User: The target is SpoVG, a putative septation protein from bacteria, and the binder is an antibody Fv, with H: marking its heavy chain and L: its light chain. Residues are numbered sequentially along each chain.
Target sequence: MQVTEVRIRKVGQDGSKMKAVCSVTFDNVFVVHDIKVVEGERGLFVAMPSRRTPAGEFRDIAHPITSDARQTIQEAILKAYQEME
Starting design: VH: EVKLEESGGGLVQPGGSMKLSCVASGFKSSFYRMNWVRQSPEKGLEWVAEIFIQLNKAVTYYAESVKGRFTISSDKSKRSVYLQMNNLRAEDTGIYFCSLEVNWDNYWGQGTLVTVSS VL: QAVVTQESALTTSPGETVTLTCRSSTGAAISRDGVNWVQEKPDHLFTGLIGGASIRTPGVPARFSGSLIGDKAALTITGAQTDDEAIYFCALWLSKQWVFGGGTKLTVL

Structure prediction before any mutation:
């Protein structure tokens, strides 16, 4: 599985923890929208799209299930984010 | 397979200096964190320092007990992290572990013993 | 000044489910990216288990899971095995530093 496109835009006001929203295309055939770059307590990280359950919890609606997939997605998105600077 | 190898520990007198090294292999990311954590009978596990490698940038964090005395640094080309320890005290004695965090996967080395004694 | 609090000891039996907990003494909110669980076995053999509050490191058995429950981080072992007898540390990222708990000694009888 390869990331074949990242579309990214900066969002939020100065001081906001959400820094960017992006979409990622895999193998030129599948896209996941609403992936976020977030400034967490430990620096930037990639948050997968999620929704609030009736119990008030957030659950990812799409997420990598292997470490290689997580690294591939994070690497592509964070590189794209740094290039916007 | 991710592997970590610490080196550089030994015996040093109070007020002395020592440099620890850790080589990490078996991972491909340009975004990763390296930590030094020490263990002693008196204090258990105590975090010492972190370096967060972010492609061409690095951010460092230190425990209050070591600020101004210890410096964490890296050599990305060698996948290595270092801990320069100056003005060592008896309470710095312990087993020093290197750990790697790559996108939340967390790996630990075998440790290197540092003894600060006269 | 925050201390990370864990149960000092827990006892379970093979096949049972056991949950270890971890919280800041001040009740500070726990960020998902600021939770690590580590297993220690003799002699000073540390194995990273869980990062990001819930992500198993490759090679960690599926019986280990992590979650956030209220103001606590939790490590659950579903179907404990005798070789799960170990000391389990959590670390929380609080005010730009990792703070380790005192560890929970898990006995499996």
How does the starting design sit?

Advisor: It sits across a target helix running from Ser67 to Glu83 and the neighbouring loop, Gly40 to Gly43. No laboratory measurements are used here; the structures and the binding effects are all computational predictions. At one end of the helix, H:Ser29 and H:Ser30 hydrogen-bond to target Glu75, while H:Phe31 and H:Leu55 pack on the stretch around Lys79. At the other end, H:Asp105 forms a salt bridge with target Arg70 and a hydrogen bond to Ser67. On the loop, H:Glu50 and H:Glu101 both pair with target Arg42, and L:Trp93 and L:Trp98 pack against it.

User: The first step combines H:Asp105Pro, in CDR-H3, with L:Ile55Thr, in CDR-L2. What happens?

Advisor: Computed binding goes down, so the starting design remains the best design so far. H:Asp105 loses its salt bridge with target Arg70 and its hydrogen bond to Ser67; proline only grazes Ser67. L:55 makes slight contact before and after. The likely reason is that proline has no charge to offer Arg70, though the paired mutation leaves some doubt.

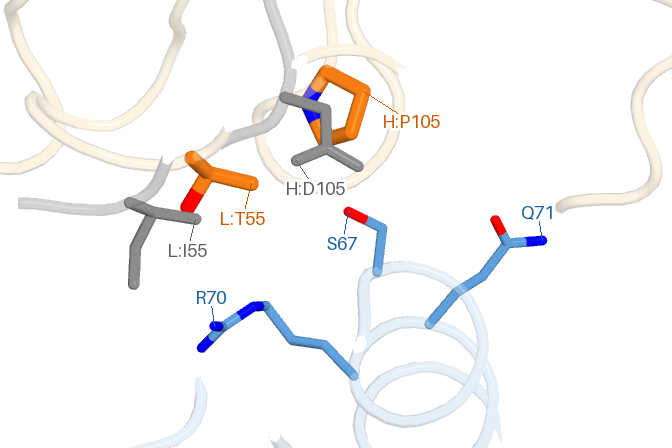
H:Asp105Pro and L:Ile55Thr near target Ser67, Arg70 and Gln71, with the old side chains gray, the new ones orange and the target's residues blue. Dashes in these pictures mark polar contacts in a single prediction; the text counts only contacts that most of the models share.

User: From the same design, what do H:Val102Ser in CDR-H3 and L:Pro58Ser in CDR-L2 do?

Advisor: Computed binding stays about level, and neither mutation is kept. H:Val102 packs on target Gln71, a contact serine doesn't hold, but neighbouring H:Asn103 now packs there. L:Pro58 packs on target Ser67, where the smaller serine makes only light contact. The neighbour's new contact may offset part of the loss.

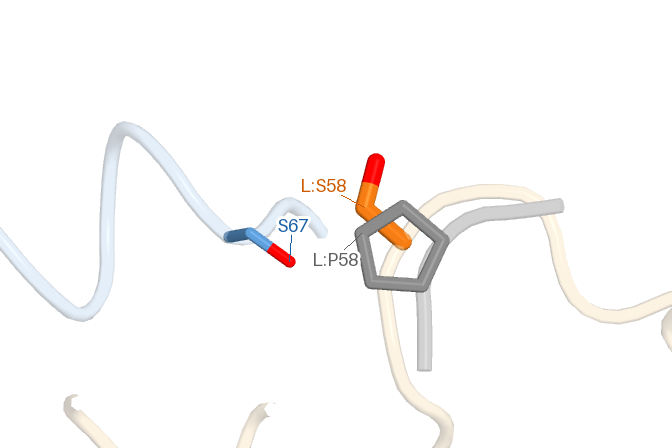
L:Pro58Ser beside target Ser67.

User: Next, two aromatic swaps: H:Phe52Trp in CDR-H2 and H:Trp104Phe in CDR-H3?

Advisor: There is no clear change in computed binding, and the best design so far stands. H:Phe52 hardly meets target Arg42, whereas tryptophan packs on Gly43 and Leu44. Meanwhile H:Trp104 gives up its packing on Phe45 and Arg70, since phenylalanine only brushes Arg70. A larger ring gains surface at one position as a smaller ring loses it at the other, which may be why the two balance.

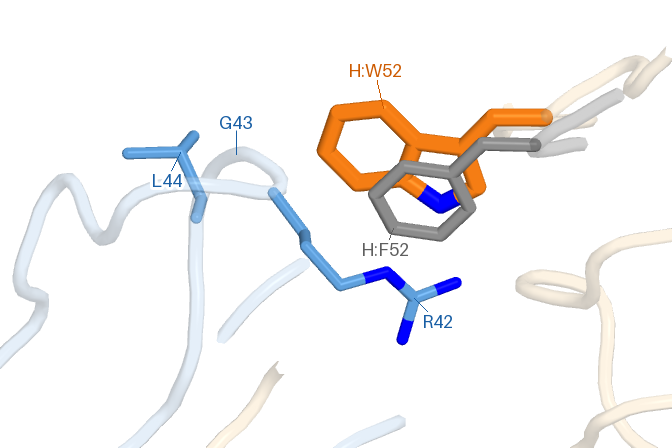
H:Phe52Trp beside target Arg42, Gly43 and Leu44.

User: What about H:Lys28Val in CDR-H1 with L:Trp98Phe in CDR-L3?

Advisor: Computed binding is again about the same, so both are set aside. At H:28, the valine's backbone hydrogen-bonds to target Gln71, which lysine only touches. L:Trp98 packs on target Arg42, and so does phenylalanine, suggesting that a smaller aromatic ring can serve there. H:Val102 loses its packing on Gln71.

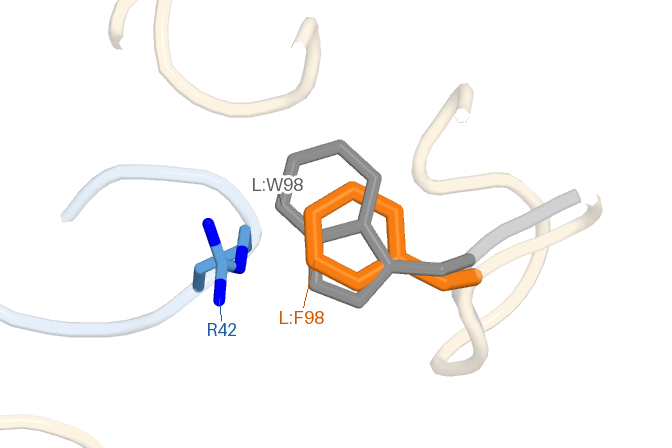
L:Trp98Phe against target Arg42.

User: H:Arg33Glu in CDR-H1 reverses a charge near target Arg42, and H:Asn103Thr changes CDR-H3. How do they fare together?

Advisor: Computed binding goes down, and the design is left unchanged. H:Arg33 sits close to target Arg42, like charge to like, yet hydrogen-bonds to its backbone. Glutamate swaps this for a salt bridge. H:Thr103 keeps the backbone hydrogen bond to Arg70 but loses asparagine's side-chain bond to that residue's backbone. The contacts don't settle the cause; perhaps a third acid adds little where H:Glu50 and H:Glu101 already pair with Arg42.

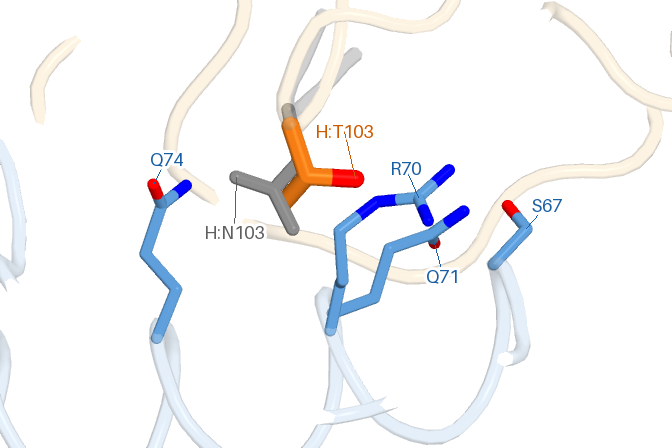
H:Asn103Thr near target Ser67, Arg70, Gln71 and Gln74.

User: Now H:Asp105Asn in CDR-H3 and L:Gly34Arg in CDR-L1, again on the starting design?

Advisor: Down goes computed binding, and neither is carried forward. Aspartate's salt bridge with target Arg70 can't survive the change to neutral asparagine, which is a plausible reason for the drop. L:Gly34 scarcely touches target Arg42, and arginine would bring a second positive charge nearby. The model places neither new residue with confidence, so their contacts can't be read.

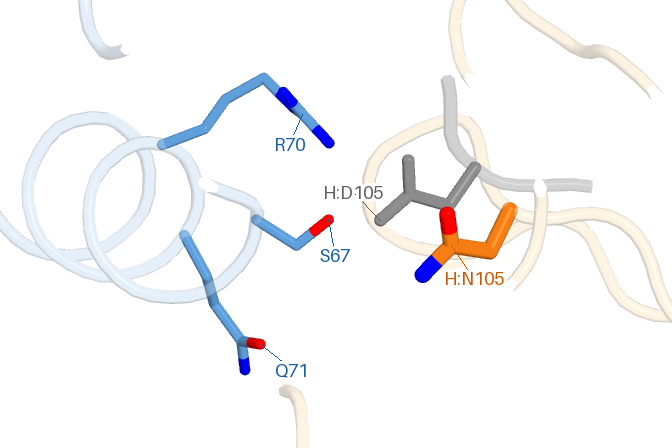
H:Asp105Asn near target Ser67, Arg70 and Gln71.

User: Two tyrosines next: H:Phe31Tyr in CDR-H1 and L:Asp33Tyr in CDR-L1?

Advisor: Computed binding holds level, so the original residues stay. H:Tyr31 keeps packing on target Glu75, Leu78 and Gln82, and its side chain adds hydrogen bonds to Gln82 and to the backbones of Leu78 and Lys79. L:Tyr33 keeps the backbone hydrogen bond to Arg42 and packs on Phe45. The contacts don't show why these additions bring no predicted gain.

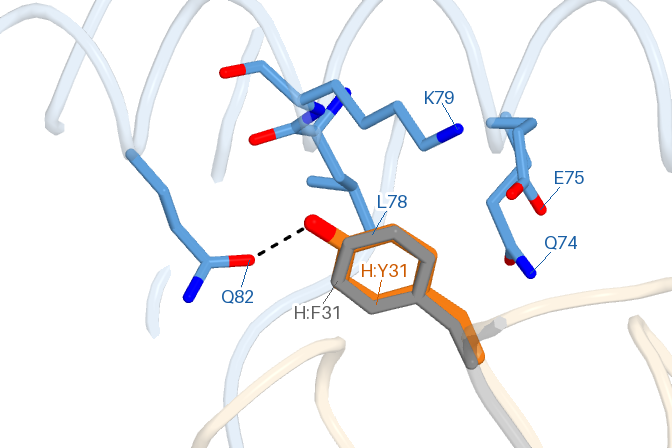
H:Phe31Tyr over target Gln74, Glu75, Leu78, Lys79 and Gln82.

User: H:Phe52Trp returns, this time with H:Asn56Lys, both in CDR-H2. What now?

Advisor: Computed binding goes up, and both mutations are carried forward. H:Trp52 makes only light contact with target Arg42 and Leu44. H:Asn56 has no steady contact, but the backbone of H:Lys56 hydrogen-bonds to target Gln82. The backbone of H:Leu55 and the side chain of H:Gln54 bond there too. The gain may come from this firmer hold on Gln82, though the pair can't be separated.

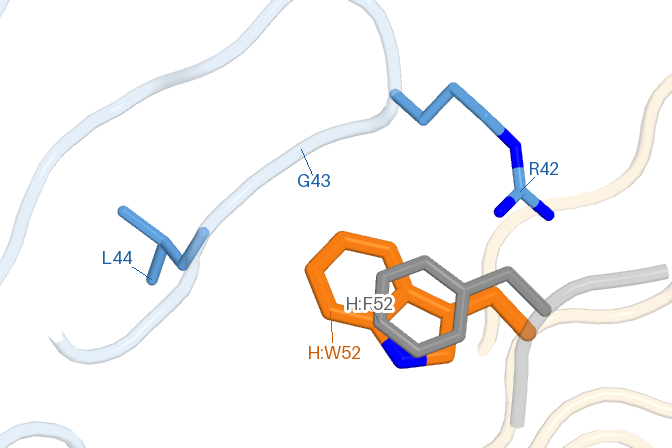
H:Phe52Trp beside target Arg42, Gly43 and Leu44.

User: On that new best, what do H:Trp104Asn and H:Asp105Asn do in CDR-H3?

Advisor: They send computed binding down, and the best design so far keeps both original residues. H:Asp105 loses its salt bridge with target Arg70 and its hydrogen bonds to Ser67 and Gln71. H:Asn104 retains only a slight touch on Arg70, without tryptophan's light contacts to Arg42 and Phe45. H:Asn103 gains hydrogen bonds to Arg70 and the backbone of Ser67, but they evidently don't compensate in the prediction. Losing the negative charge again looks costly.

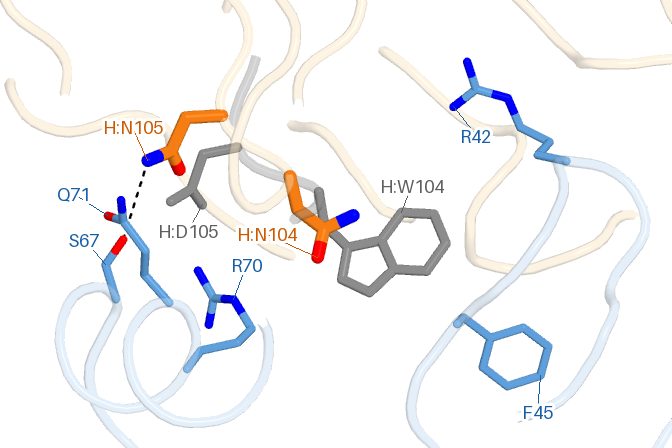
H:Trp104Asn and H:Asp105Asn near target Arg42, Phe45, Ser67, Arg70 and Gln71.

User: And the light-chain pair L:Asp33Asn in CDR-L1 and L:Pro58Arg in CDR-L2?

Advisor: Computed binding falls, and the pair is dropped. L:Asp33's side chain hydrogen-bonds to the backbones of target Glu41 and Arg42; asparagine keeps only its own backbone's bond to Arg42. L:Arg58 still packs on Ser67 and adds a salt bridge with target Asp68. Far off, H:Ser30 loses its bonds to Glu75. Lost side-chain contacts at L:33 may contribute, but charge alone isn't the answer, since neutral tyrosine held level there in its own pairing.

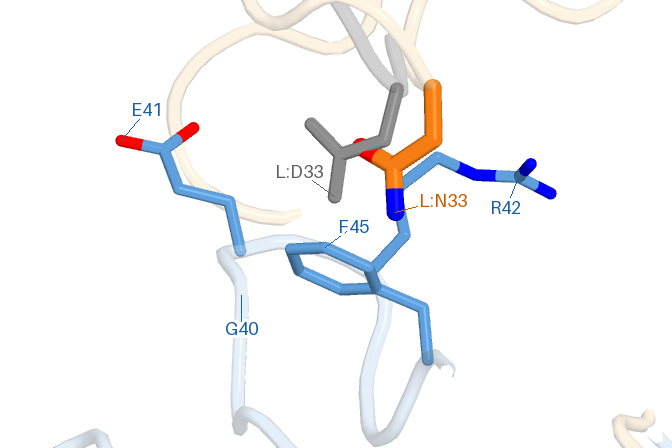
L:Asp33Asn near target Gly40, Glu41, Arg42 and Phe45.

User: What follows from H:Leu55Ile in CDR-H2 and L:Ser31Tyr in CDR-L1?

Advisor: Nothing much: computed binding is about the same, and neither is adopted. H:Ile55 still packs on target Lys79 but loses the backbone hydrogen bond to Gln82. L:Tyr31 packs on target Glu41, as serine does. Isoleucine is as greasy as leucine and similar in size, which fits the small effect.

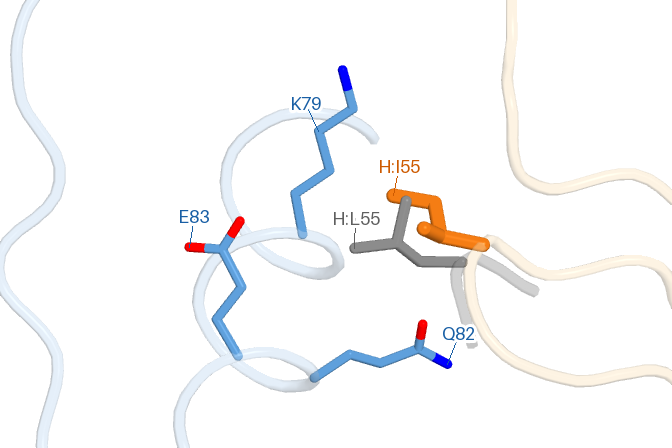
H:Leu55Ile near target Lys79, Gln82 and Glu83.

User: Next come H:Asn103Ser in CDR-H3 and L:Asp33Glu in CDR-L1. The result?

Advisor: Computed binding goes up, and both join the best design so far. H:Ser103 keeps the backbone hydrogen bond to target Arg70, and its side chain bonds to Arg70 and Gln74. L:Glu33 keeps the negative charge by Arg42 and packs on Gly40, Glu41 and Arg42. Its longer side chain may help it cover more of the loop, but the gain belongs to the pair.

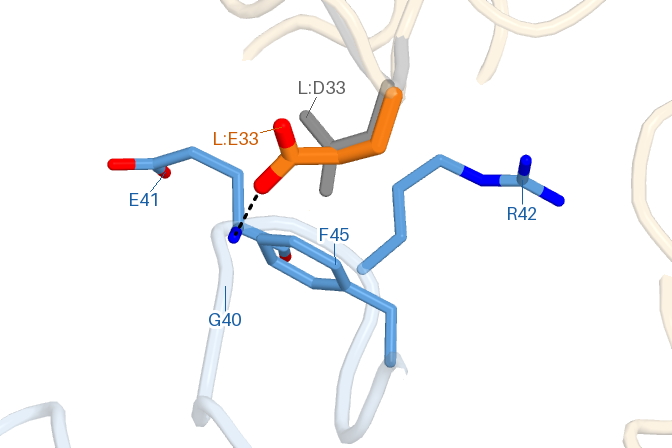
L:Asp33Glu near target Gly40, Glu41, Arg42 and Phe45.

User: Starting from there, H:Leu55Gly in CDR-H2 and H:Ser103Asp in CDR-H3?

Advisor: Computed binding goes down, so H:Leu55 and H:Ser103 remain. Glycine has no side chain to pack on target Lys79, and the backbone hydrogen bond to Gln82 goes as well. H:Asp103 gains a salt bridge with Arg70 but loses serine's side-chain hydrogen bonds to Arg70 and Gln74. The missing greasy side chain at H:55 is a likely part of the loss; the new salt bridge doesn't rescue the pair.

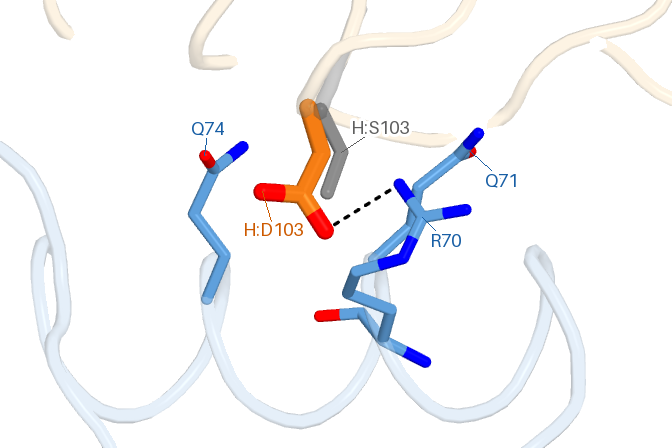
H:Ser103Asp near target Arg70, Gln71 and Gln74.

User: How about H:Arg33His in CDR-H1 with H:Val102Ile in CDR-H3?

Advisor: Up goes computed binding, and both are carried forward. H:His33 keeps the side-chain hydrogen bond to target Arg42's backbone, adds one to its side chain, and still packs there. H:Ile102 packs on Gln71 as valine does. Nearby, H:Trp52 packs on Arg42 and H:Trp104 on Phe45. Histidine, usually neutral, probably eases the clash of like charges at Arg42, though isoleucine may share the credit.

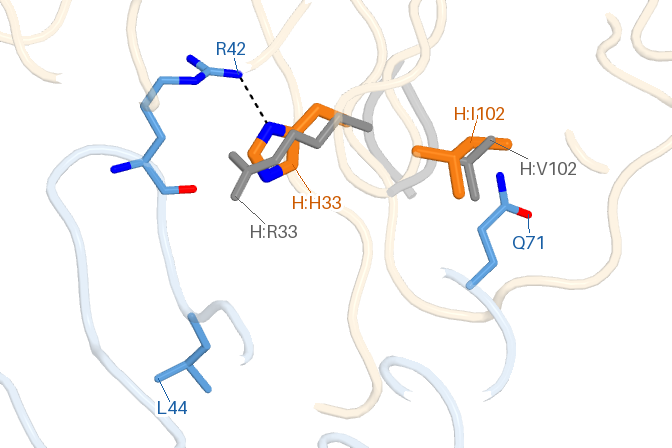
H:Arg33His and H:Val102Ile near target Arg42, Leu44 and Gln71.

User: With those in place, H:Asp105Phe in CDR-H3 and L:Ile55Leu in CDR-L2?

Advisor: Computed binding goes down, and the best design so far is unchanged. H:Phe105 packs on target Ser67 and Arg70 but loses aspartate's salt bridge and hydrogen bonds. L:Leu55 packs on Arg70, where isoleucine makes only light contact. Added greasy surface apparently can't replace the negative charge facing Arg70.

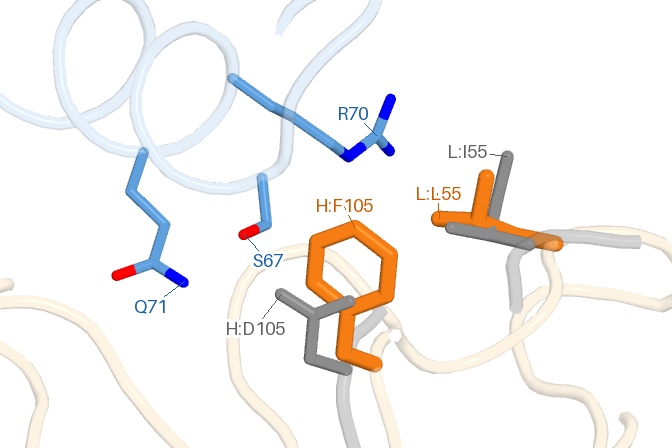
H:Asp105Phe and L:Ile55Leu near target Ser67, Arg70 and Gln71.

User: Then H:Glu50Asn in CDR-H2 with L:Ile55Trp in CDR-L2?

Advisor: This too takes computed binding down, and both are rejected. H:Glu50 loses its salt bridge with target Arg42, leaving asparagine with a faint touch. L:Trp55 packs on Ile65, Thr66 and Arg70 and hydrogen-bonds to Ser67, while H:Lys56 loses its contacts with Gln82. The lost charge pairing at Arg42 is a reasonable suspect, despite the tryptophan's broad new contact.

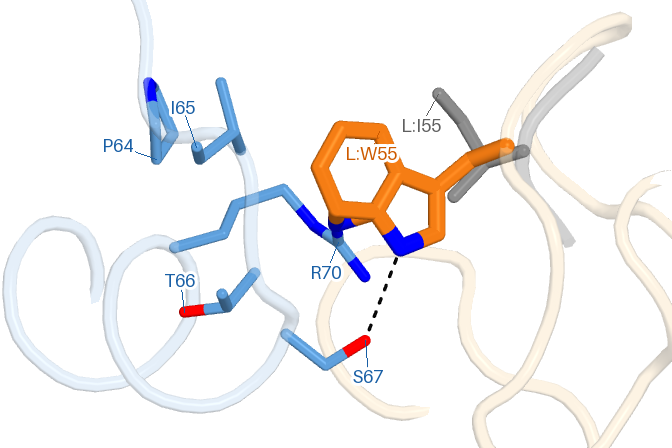
L:Ile55Trp near target Pro64, Ile65, Thr66, Ser67 and Arg70.

User: And H:Ser29Asp with H:Ser30Leu, both in CDR-H1?

Advisor: Computed binding goes down by a large margin, and both serines stay. H:Asp29 replaces a hydrogen bond to target Glu75 with a negative charge close to a negative charge. H:Leu30 keeps the backbone hydrogen bond to Glu75 but loses the side-chain one. Repulsion between the acids probably contributes, although the two mutations aren't tested apart.

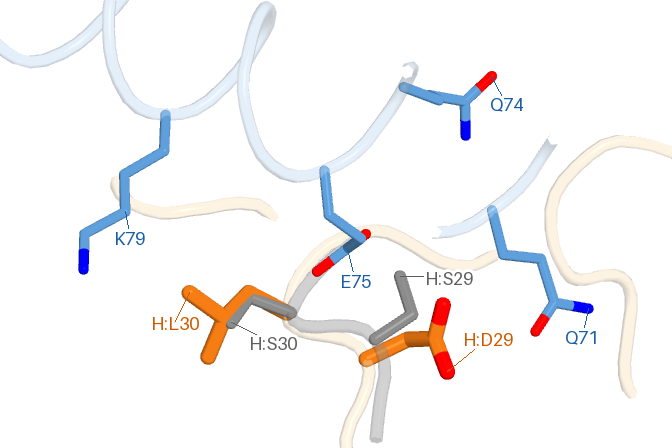
H:Ser29Asp and H:Ser30Leu near target Gln71, Gln74, Glu75 and Lys79.

User: Which design is best overall, and what does this target want from a binder?

Advisor: The best carries H:Arg33His, H:Phe52Trp, H:Asn56Lys, H:Val102Ile, H:Asn103Ser and L:Asp33Glu, and its computed binding is far up on the start.
Final design: VH: EVKLEESGGGLVQPGGSMKLSCVASGFKSSFYHMNWVRQSPEKGLEWVAEIWIQLKKAVTYYAESVKGRFTISSDKSKRSVYLQMNNLRAEDTGIYFCSLEISWDNYWGQGTLVTVSS VL: QAVVTQESALTTSPGETVTLTCRSSTGAAISREGVNWVQEKPDHLFTGLIGGASIRTPGVPARFSGSLIGDKAALTITGAQTDDEAIYFCALWLSKQWVFGGGTKLTVL

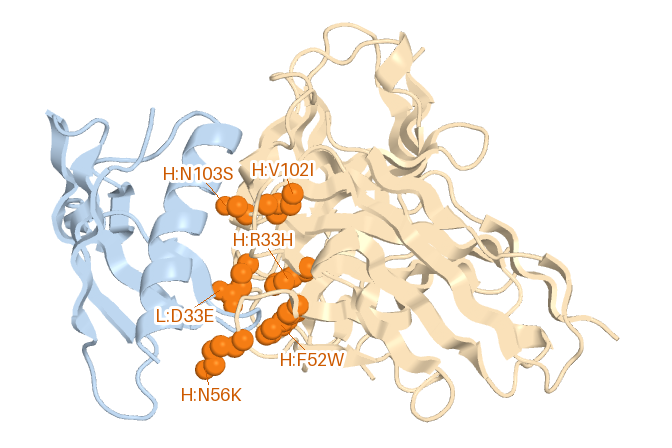
The whole final complex, with the target pale blue, the binder pale orange and the side chains that differ from the start as orange spheres.

The predictions favor matching charge first. Keep an acid at H:105 for target Arg70: proline, asparagine and phenylalanine all came with losses. Keep H:Glu50 for Arg42, more tentatively, as its one replacement was paired. At H:33, histidine looks better suited than arginine or another acid. L:33 favors glutamate; tyrosine was tolerated, while asparagine fell alongside another change.

On the helix, small polar serines at H:29 and H:30 suit Glu75, and an added acid there is best avoided. H:31 accepts phenylalanine or tyrosine. H:55 wants a greasy side chain, leucine or isoleucine, rather than glycine. Lysine at H:56 came with a better hold on Gln82 and, in the final model, a salt bridge with Glu85. Serine suits H:103, where aspartate's extra salt bridge brought no predicted gain.

Aromatic side chains serve at H:52, H:104 and L:98, and isoleucine at H:102 fits beside Gln71. Because most of these mutations came in pairs, their separate contributions remain uncertain. More contact alone is a poor guide: at L:55, bulkier residues touched more of the target, yet both pairs containing them lost predicted binding.